The target was an SH2 domain-containing protein from Brugia timori, possibly a single domain of it.

Target sequence: MSRDETDALLNARGVNGDYLVRDSESNPGDYSISLKAAGRNKHFWVQVDTTNKSFKIGTRTFVTMDDLLKHYMASPIYTNDKTNERLFLIKPLPR

Starting nanobody (numbered sequentially, not by an antibody scheme): QVQLQESGGGLVQAGGSLRLSCAASGITLSLYILAWYRQTPGKQRERIAIINTDGSTNYVDSVKGRFTISRDDAKNTMYLQMNSLIPEDTAVYYCNLNDARLMEDNPFWGRGTQVTVSS

A model of the two together, with the target as the first chain:
């Protein structure tokens, strides 16, 4: 699923905090976490480390995608200090 | 505005070496996670090497031990040293930069440089 298809799906079916995981178009071989937000949706880069069989996002490394997702349900995945906006993963986009 | 200029590509005999450079302007390279991708006609781009801000590296198996990614943050340039080249290394090579401070999936790409390895 492309970024544009994902945005359309999140805007049509999602509420703020709904997310999905997809292949990254911008960084081939990696994943993107796409998050429904009030303004522009957010798309986060998840680097796949095939050597260590791990996932990197920002400054953090996780053993599984599930651990990564759980972490960002409890901690902000996006912050904007100018607006004090903080976004969390809430739930996967309903099917 | 961000500008990336790859250089160092060209024609080389099998077994030879090339050093690719990606010079950046409009950004501070030390704040970025850096990677090299390559693409052959009819295939998707493949990431072959990545260097994180802490200097840790990762390589795909097909280039491990032959290619070395490096960064010179003082010169705002990253490199790919390619040794023991084989015809299968023939591709367009691209530099790829992701801002390590932002988790957003929005990298910068170079325009690419051709590497051709003759047998």
């Amino acid at each position: 699923m492309s970024r544009d298809e994902t945005d359309a799906l999140l805007n049509a079916r999602g509420v703020n905090g709904d997310y999905l995981v997809r292949d990254s178009e911008s960084n081939p071989g990696d994943y993107s976490i796409s998050l429904k937000a009030a303004g522009r949706n957010k798309h986060f880069w998840v680097q796949v480390d095939t050597t260590n069989k791990s996932f990197k996002i920002g400054t953090r490394t996780f053993v599984t995608m599930d651990d990564l997702l759980k972490h960002y349900m409890a901690s902000p995945i996006y912050t904007n200090d100018k607006t004090n906006e903080r976004l969390f993963l809430i739930k996967p986009l309903p099917r | 505005q961000v500008q990336l200029q790859e250089s160092g590509g060209g024609l080389v005999q099998a077994g030879g070496s090339l050093r690719l450079s990606c010079a950046a302007s409009g950004i501070t390279l030390s704040l970025y996670i850096l990677a090299w991708y390559r693409q052959t006609p009819g295939k998707q781009r493949e990431r072959i090497a990545i260097i994180n801000t802490d200097g840790s590296t990762n390589y795909v198996d097909s280039v491990k031990g032959r290619f070395t990614i490096s960064r010179d943050d003082a010169k705002n340039t990253m490199y790919l040293q390619m040794n023991s080249l084989i015809p299968e290394d023939t591709a367009v090579y691209y530099c790829n930069l992701n801002d390590a401070r932002l988790m957003e999936d929005n990298p910068f790409w170079g325009r690419g440089t051709q590497v051709t390895v003759s047998s």

All structures and effects described here are computational predictions, and none was checked by experiment.

The first step placed tyrosine at CDR1 position 31, where leucine had made no steady contact with the target. The variant outperformed the start in silico and became the incumbent. Tyr31 made no steady contact either, so the interface did not explain the gain.

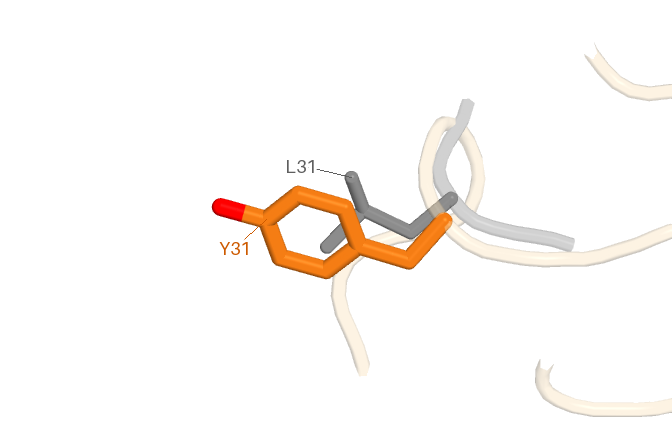
Tyrosine in place of Leu31, with the old side chain gray and the new one orange; target residues, blue in the close-ups, are too distant to appear. Throughout, dashed lines are the polar contacts of just the one model drawn; only those that persist from model to model count as bonds in the text.

Leucine was next tried in place of Ala100, a CDR3 residue that grazed target Gly58. The result was a predicted loss, and alanine stayed. Leu100 packed against target Thr59, but this loop may have had little room for a larger side chain.

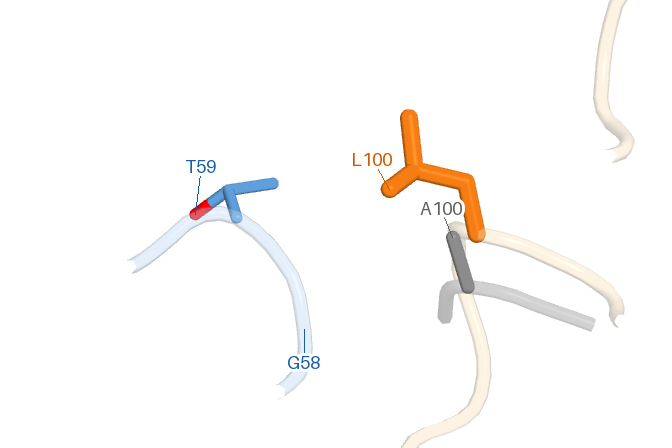
Leucine in place of Ala100, with target Gly58 and Thr59.

Step 3 put isoleucine in place of Asp105 and threonine in place of Pro107, both in CDR3. Asp105 had hydrogen-bonded to target Arg3, Ser24, Asn27, Ser32 and His43 and packed against Phe44 and Trp45, while Pro107 had rested on target Ser26 and Asn27. The pair was predicted to impair binding severely and was dropped. Ile105 kept the packing and the backbone bond to His43 but lost the other hydrogen bonds, and Thr107 made only faint contact. Either change could have been responsible.

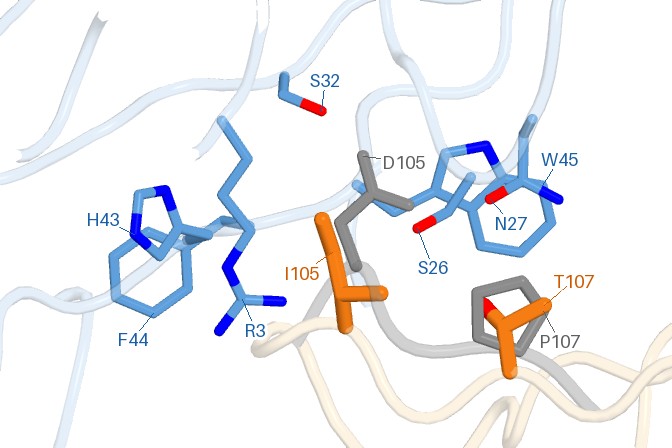
Isoleucine in place of Asp105 and threonine in place of Pro107, with target residues including Asn27, His43 and Trp45.

In CDR2, tyrosine was tested in place of Asn58, which had hydrogen-bonded to target Asp49 and Thr51. It underperformed in silico and was not kept. The ring packed against Asp49 and binder Asn106 gained a bond to target Arg3, but this apparently did not make up for the lost polar contacts.

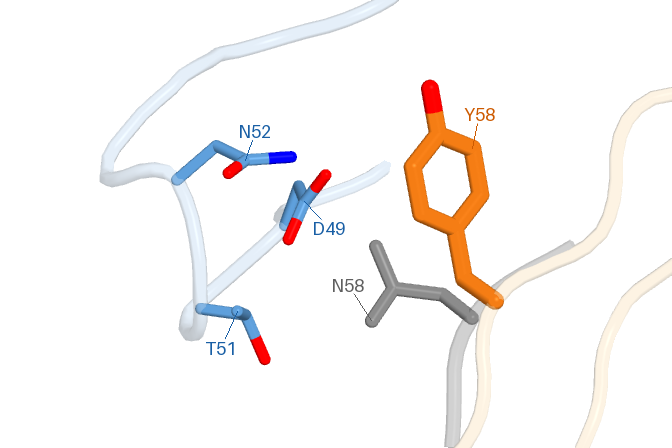
Tyrosine in place of Asn58, with target Asp49, Thr51 and Asn52.

Step 5 combined valine in place of Asn98 with tyrosine in place of Pro107. The CDR3 asparagine had bonded to target Asn27 and packed against Trp45, and the proline had lain against target Ser26 and Asn27. A large predicted loss ruled the pair out. No reliable binding geometry emerged, so the two effects could not be separated.

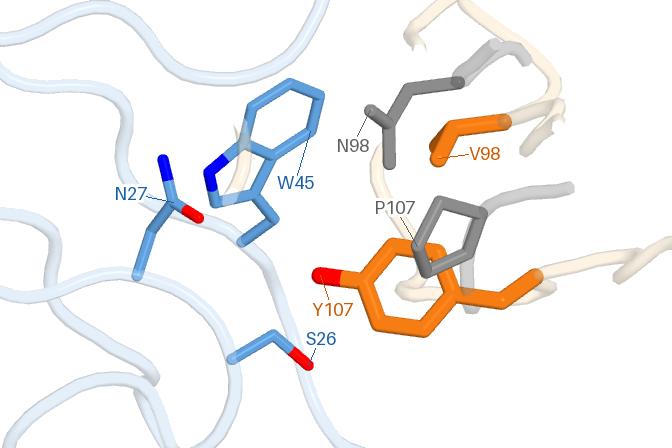
Valine in place of Asn98 and tyrosine in place of Pro107, with target Ser26, Asn27 and Trp45.

Proline in place of Asn98 then probed the same contacts with target Asn27 and Trp45 on their own. It was expected to reduce affinity sharply and was rejected. The complex could not be modelled with confidence. Proline lacks the side-chain amide and constrains the backbone, either of which might have unsettled CDR3.

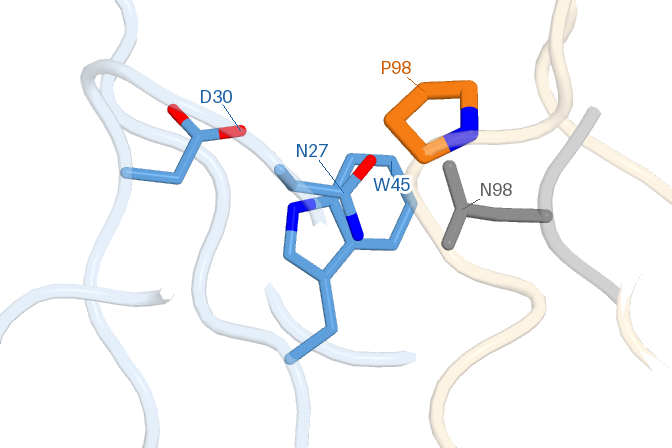
Proline in place of Asn98, overlaid on the earlier pose, with target Asn27, Asp30 and Trp45.

Step 7 introduced aspartate in place of Ser56 in CDR2 and arginine in place of Glu104 in CDR3. Ser56 had no steady partner, and Glu104 in this incumbent only brushed target Lys42 through Trp45. Predicted binding was essentially unchanged, and the incumbent stood. Asp56 formed a salt bridge with target Lys56, and Arg104 packed against target Phe44. These contacts may have added little, or the substitutions may have offset each other.

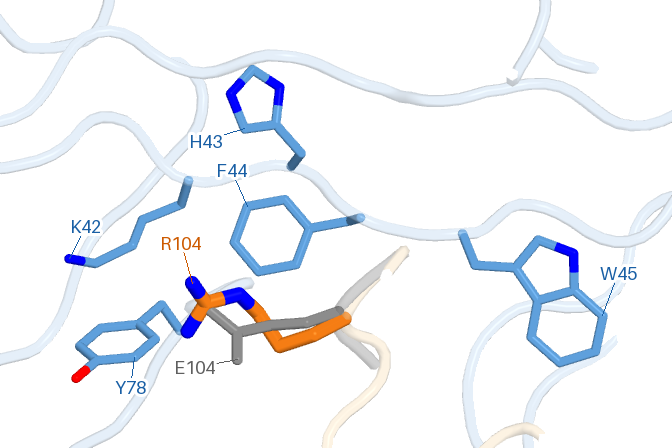
Arginine in place of Glu104, with target Lys42 through Trp45 and Tyr78.

Tyrosines were then tried in place of both Asn52 and Asp105. The former, in CDR2, had bonded to target Gln47, and the latter had held the polar network around target Arg3, Ser24, Asn27 and Ser32. The pair was predicted to improve binding and was carried forward. Tyr52 scarcely reached Gln47, whereas Tyr105 packed against target Ser26 and Trp45. The pose also shifted: framework Tyr37 left target Pro28, and framework Arg47 traded its bond to target Val48 for one to Asn27. Aromatic packing in the new orientation may have helped, but neither tyrosine could be credited alone.

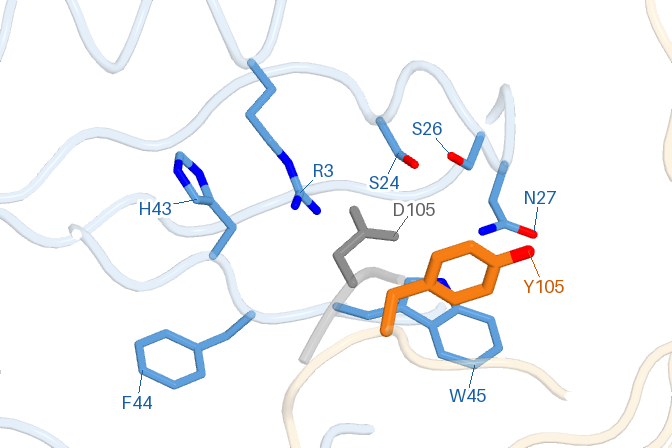
Tyrosine in place of Asp105, with target residues including Ser26, His43 and Trp45.

Step 9 put isoleucine in place of Asn98, which now simply packed against target Trp45. The variant underperformed badly in silico, so asparagine remained. Ile98 still met Trp45, but its neighbors rearranged. Despite gaining other contacts, binder Met103 left target Tyr72 and Ile77, and binder Tyr105 left target Ser26. Asn98 may therefore have helped to shape the loop.

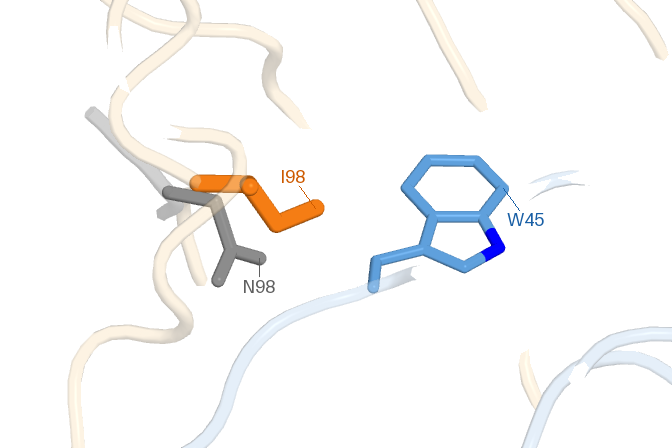
Isoleucine in place of Asn98, with target Trp45 and the old binder overlaid on the new pose.

Lysine was tested in place of Asn96, a CDR3 residue with no steady contact in the shifted pose. This gave a predicted gain and a new incumbent. Lys96 hydrogen-bonded to target Asn27, its longer side chain probably spanning a gap that asparagine no longer could.

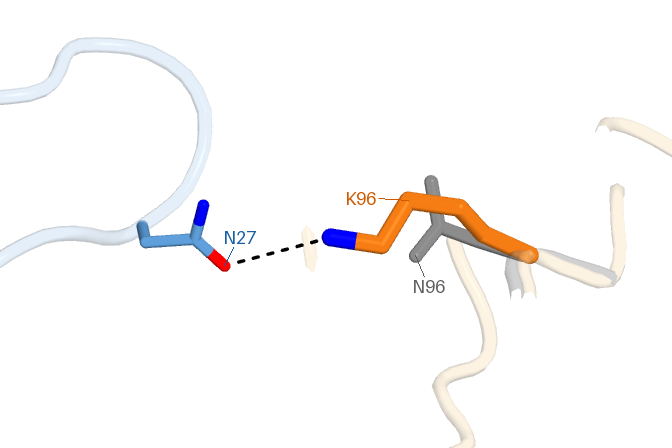
Lysine in place of Asn96, with target Asn27 and the old binder overlaid on the new pose.

Step 11 tried lysine in place of Asn106, another CDR3 residue without a steady partner. The effect on predicted affinity was negligible, and it was not adopted. Lys106 lay near the like charge of target Arg40, which offered no favorable pairing but carried no evident penalty.

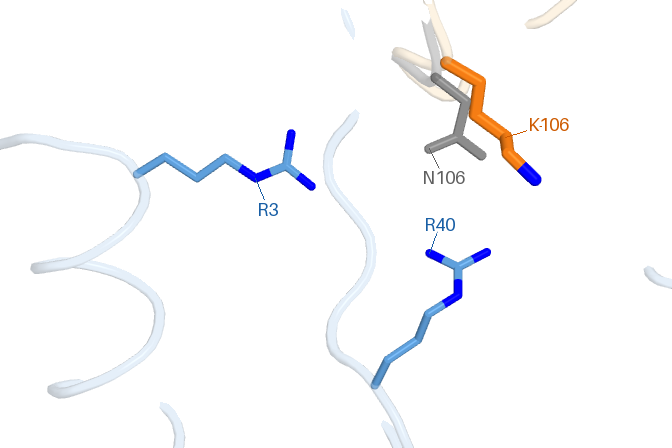
Lysine in place of Asn106, with target Arg3 and Arg40.

Aspartate in place of Tyr52 altered a residue that only skimmed target Gln47. It was predicted to impair binding greatly, and tyrosine was retained. The model found no dependable pose. The tyrosine's faint contact did not explain so large an effect, although a charge may have been poorly accommodated here.

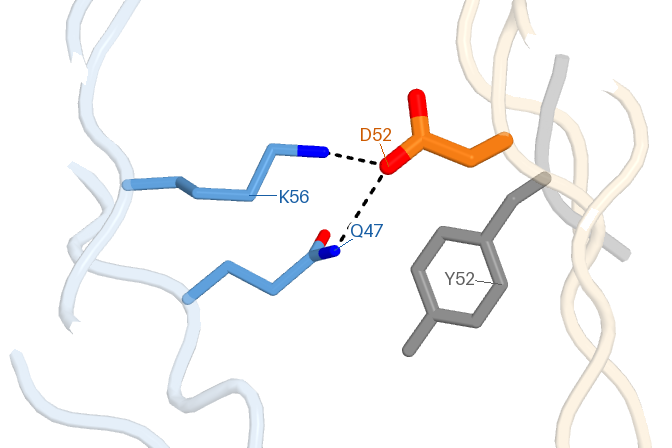
Aspartate in place of Tyr52, with target Gln47 and Lys56.

Step 13 paired tryptophan in place of Tyr52 with valine in place of Ala100. The old residues had lightly touched target Gln47 and the target's Gly58–Thr59 loop, respectively. The pair was discarded after a large predicted loss. Trp52 bonded to Gln47 and packed against it and target Asp49 and Lys56, while Val100 gained packing and a backbone bond with Thr59. Binder Arg47, however, exchanged target Asn27 for Asp30. The added bulk may have forced a poorer overall fit despite the new contacts.

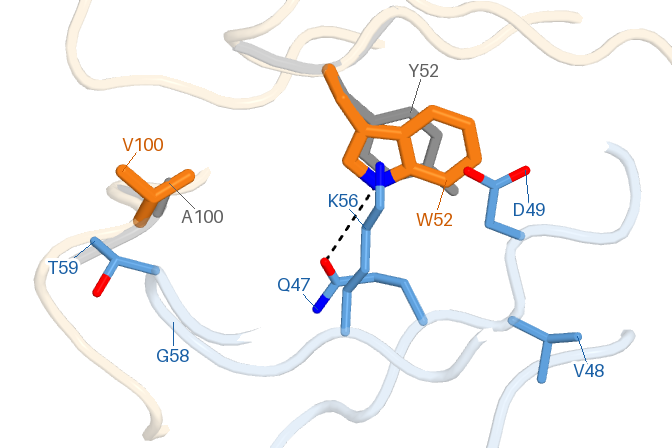
Tryptophan in place of Tyr52 and valine in place of Ala100, with target residues including Gln47, Lys56 and Thr59 and the old binder overlaid on the new pose.

Threonine in place of Ala100 changed only the residue bordering target Gly58 and Thr59. It was expected to reduce affinity greatly and was set aside. No pose could be assigned reliably. Together with the leucine and valine variants, this suggested that the position needed a small side chain.

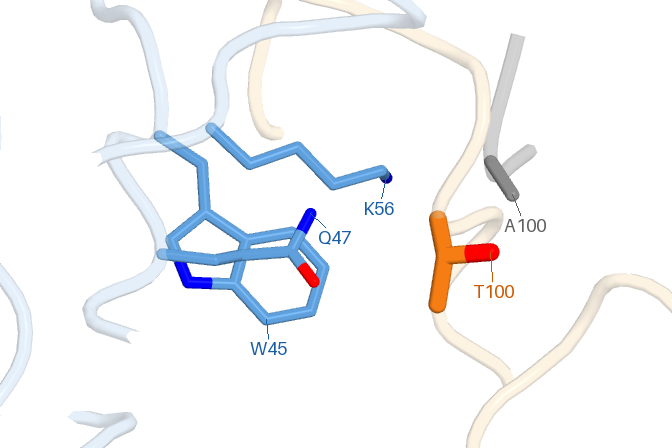
Threonine in place of Ala100, with target Trp45, Gln47 and Lys56.

Step 15 put valine in place of Ile33, a CDR1 residue packed against target Trp45. The predicted loss was large, and isoleucine stayed. Val33 hardly reached the ring, and binder Ile50 lost its contact with it too. Removing one carbon apparently loosened the hydrophobic cluster around the tryptophan.

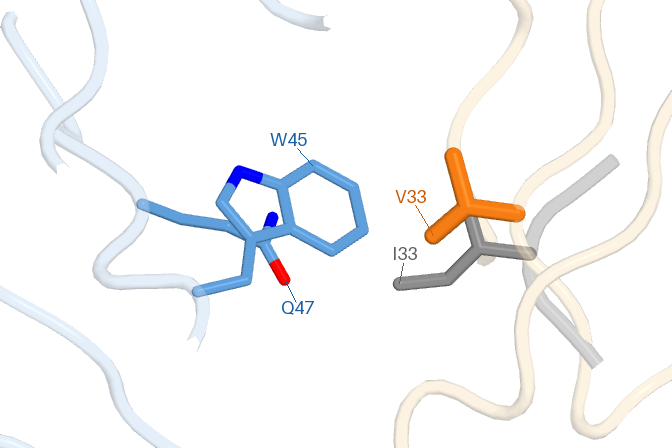
Valine in place of Ile33, with target Trp45 and Gln47.

Leucine in place of Glu104 was next combined with arginine in place of Tyr105. Glu104 by then formed a salt bridge with target Arg40 and packed against Phe44 and Tyr78. Tyr105 lay against target Ser26 and Trp45 and shared a backbone bond with His43. The variant fell far below the incumbent in silico and was rejected. Its placement was uncertain, but losing the acid and adding a positive charge near target Arg3 and Arg40 were both plausible causes.

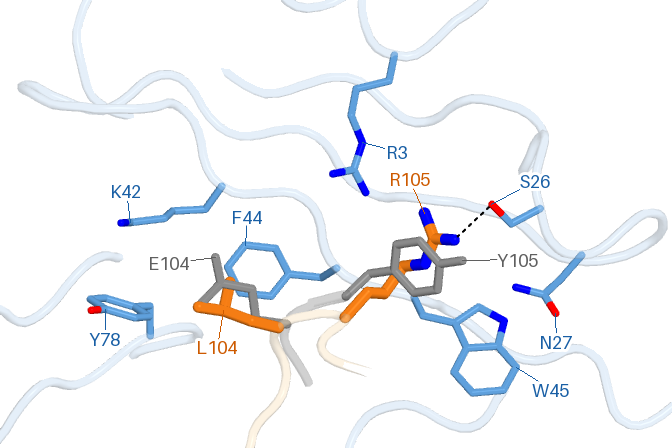
Leucine in place of Glu104 and arginine in place of Tyr105, with target residues including Arg3, Phe44 and Trp45.

Step 17 placed aspartate at both Glu104 and Tyr105, the same partners of target Arg40 and Trp45. This was predicted to impair binding severely and was not kept. Again no trustworthy pose resulted. The shorter acid may have missed Arg40, or the loss of the aromatic ring may have mattered more.

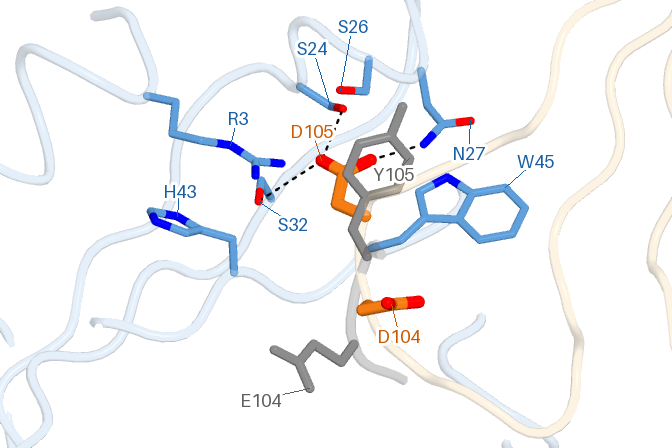
Aspartate in place of both Glu104 and Tyr105, with target residues including Arg3, Ser26 and Trp45.

Valine in place of Ile33 was then paired with aspartate in place of Tyr105, altering two residues that packed against target Trp45. Affinity was expected to fall steeply, and the incumbent held. Both new residues touched Trp45, and Asp105 formed a salt bridge with target Arg3 and a hydrogen bond to Ser26. However, binder Ile50 lost Trp45 and binder Tyr37 lost target Asn27. Since Val33 alone had given a large predicted loss, the aspartate's contribution remained unclear.

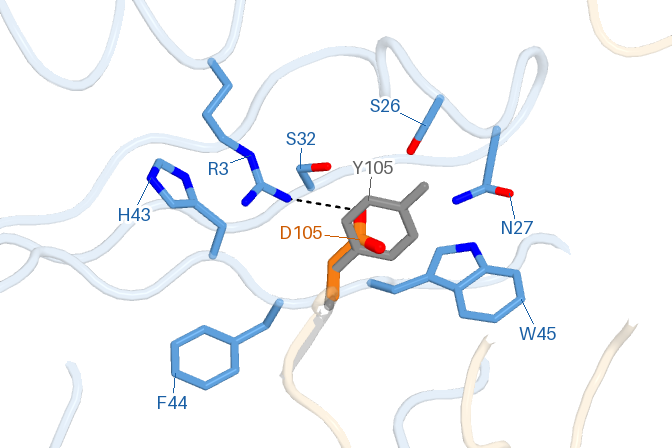
Aspartate in place of Tyr105, with target residues including Arg3, Ser26 and Trp45.

Step 19 tried valine in place of Asn98 and proline in place of Leu102, CDR3 residues that had packed against target Trp45 and grazed target Gly58, respectively. The pair underperformed by a wide margin in silico and was dropped. The binder could not be placed confidently. This fitted the earlier sensitivity of position 98, although the proline could also have distorted the loop.

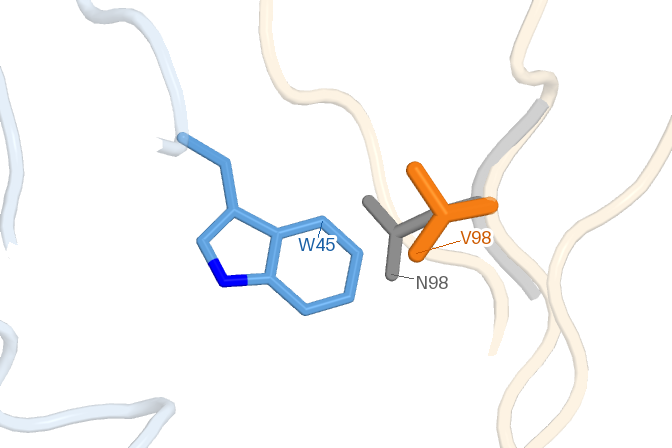
Valine in place of Asn98, with target Trp45.

The best design was the incumbent from step 10, carrying Tyr31, Tyr52, Lys96 and Tyr105. It far outperformed the start in silico, and its interface was modelled with confidence.

Best design: QVQLQESGGGLVQAGGSLRLSCAASGITLSYYILAWYRQTPGKQRERIAIIYTDGSTNYVDSVKGRFTISRDDAKNTMYLQMNSLIPEDTAVYYCKLNDARLMEYNPFWGRGTQVTVSS

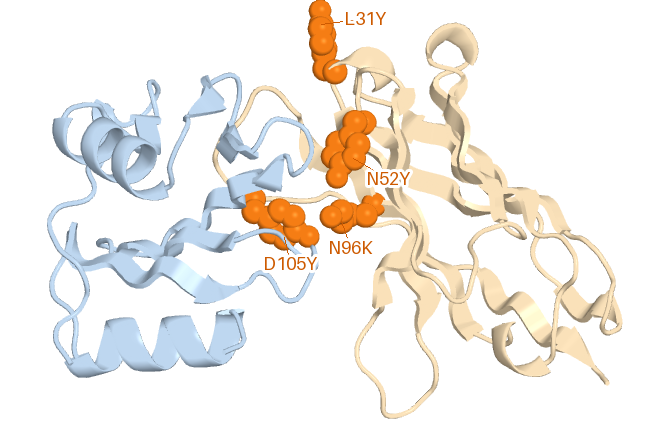
The final complex, with the target pale blue, the binder pale orange and the side chains that differ from the start shown as orange spheres.

The predictions favored a binder that surrounded target Trp45, using isoleucines at 33 and 50, asparagine at 98 and tyrosine at 105. Binder Met103 and Tyr105 formed backbone bonds with the target strand at Trp45 and His43, and the methionine's hydrophobic side chain lay against target Ile57, Tyr72 and Ile77. Target Asn27 suited long polar side chains, supplied by binder Tyr37, Arg47 and Lys96. Binder Glu104 paired with target Arg40, although its importance was never isolated. The models also favored keeping alanine at 100, asparagine at 58 and the tyrosines at 31 and 52, whose benefit the contacts did not explain. They disfavored shortening Ile33, enlarging Ala100, replacing Asn98 with a nonpolar residue and placing aspartate at 52. Added contacts at the edges brought no predicted gain by themselves, and variants that loosened the packing around Trp45 fared poorly.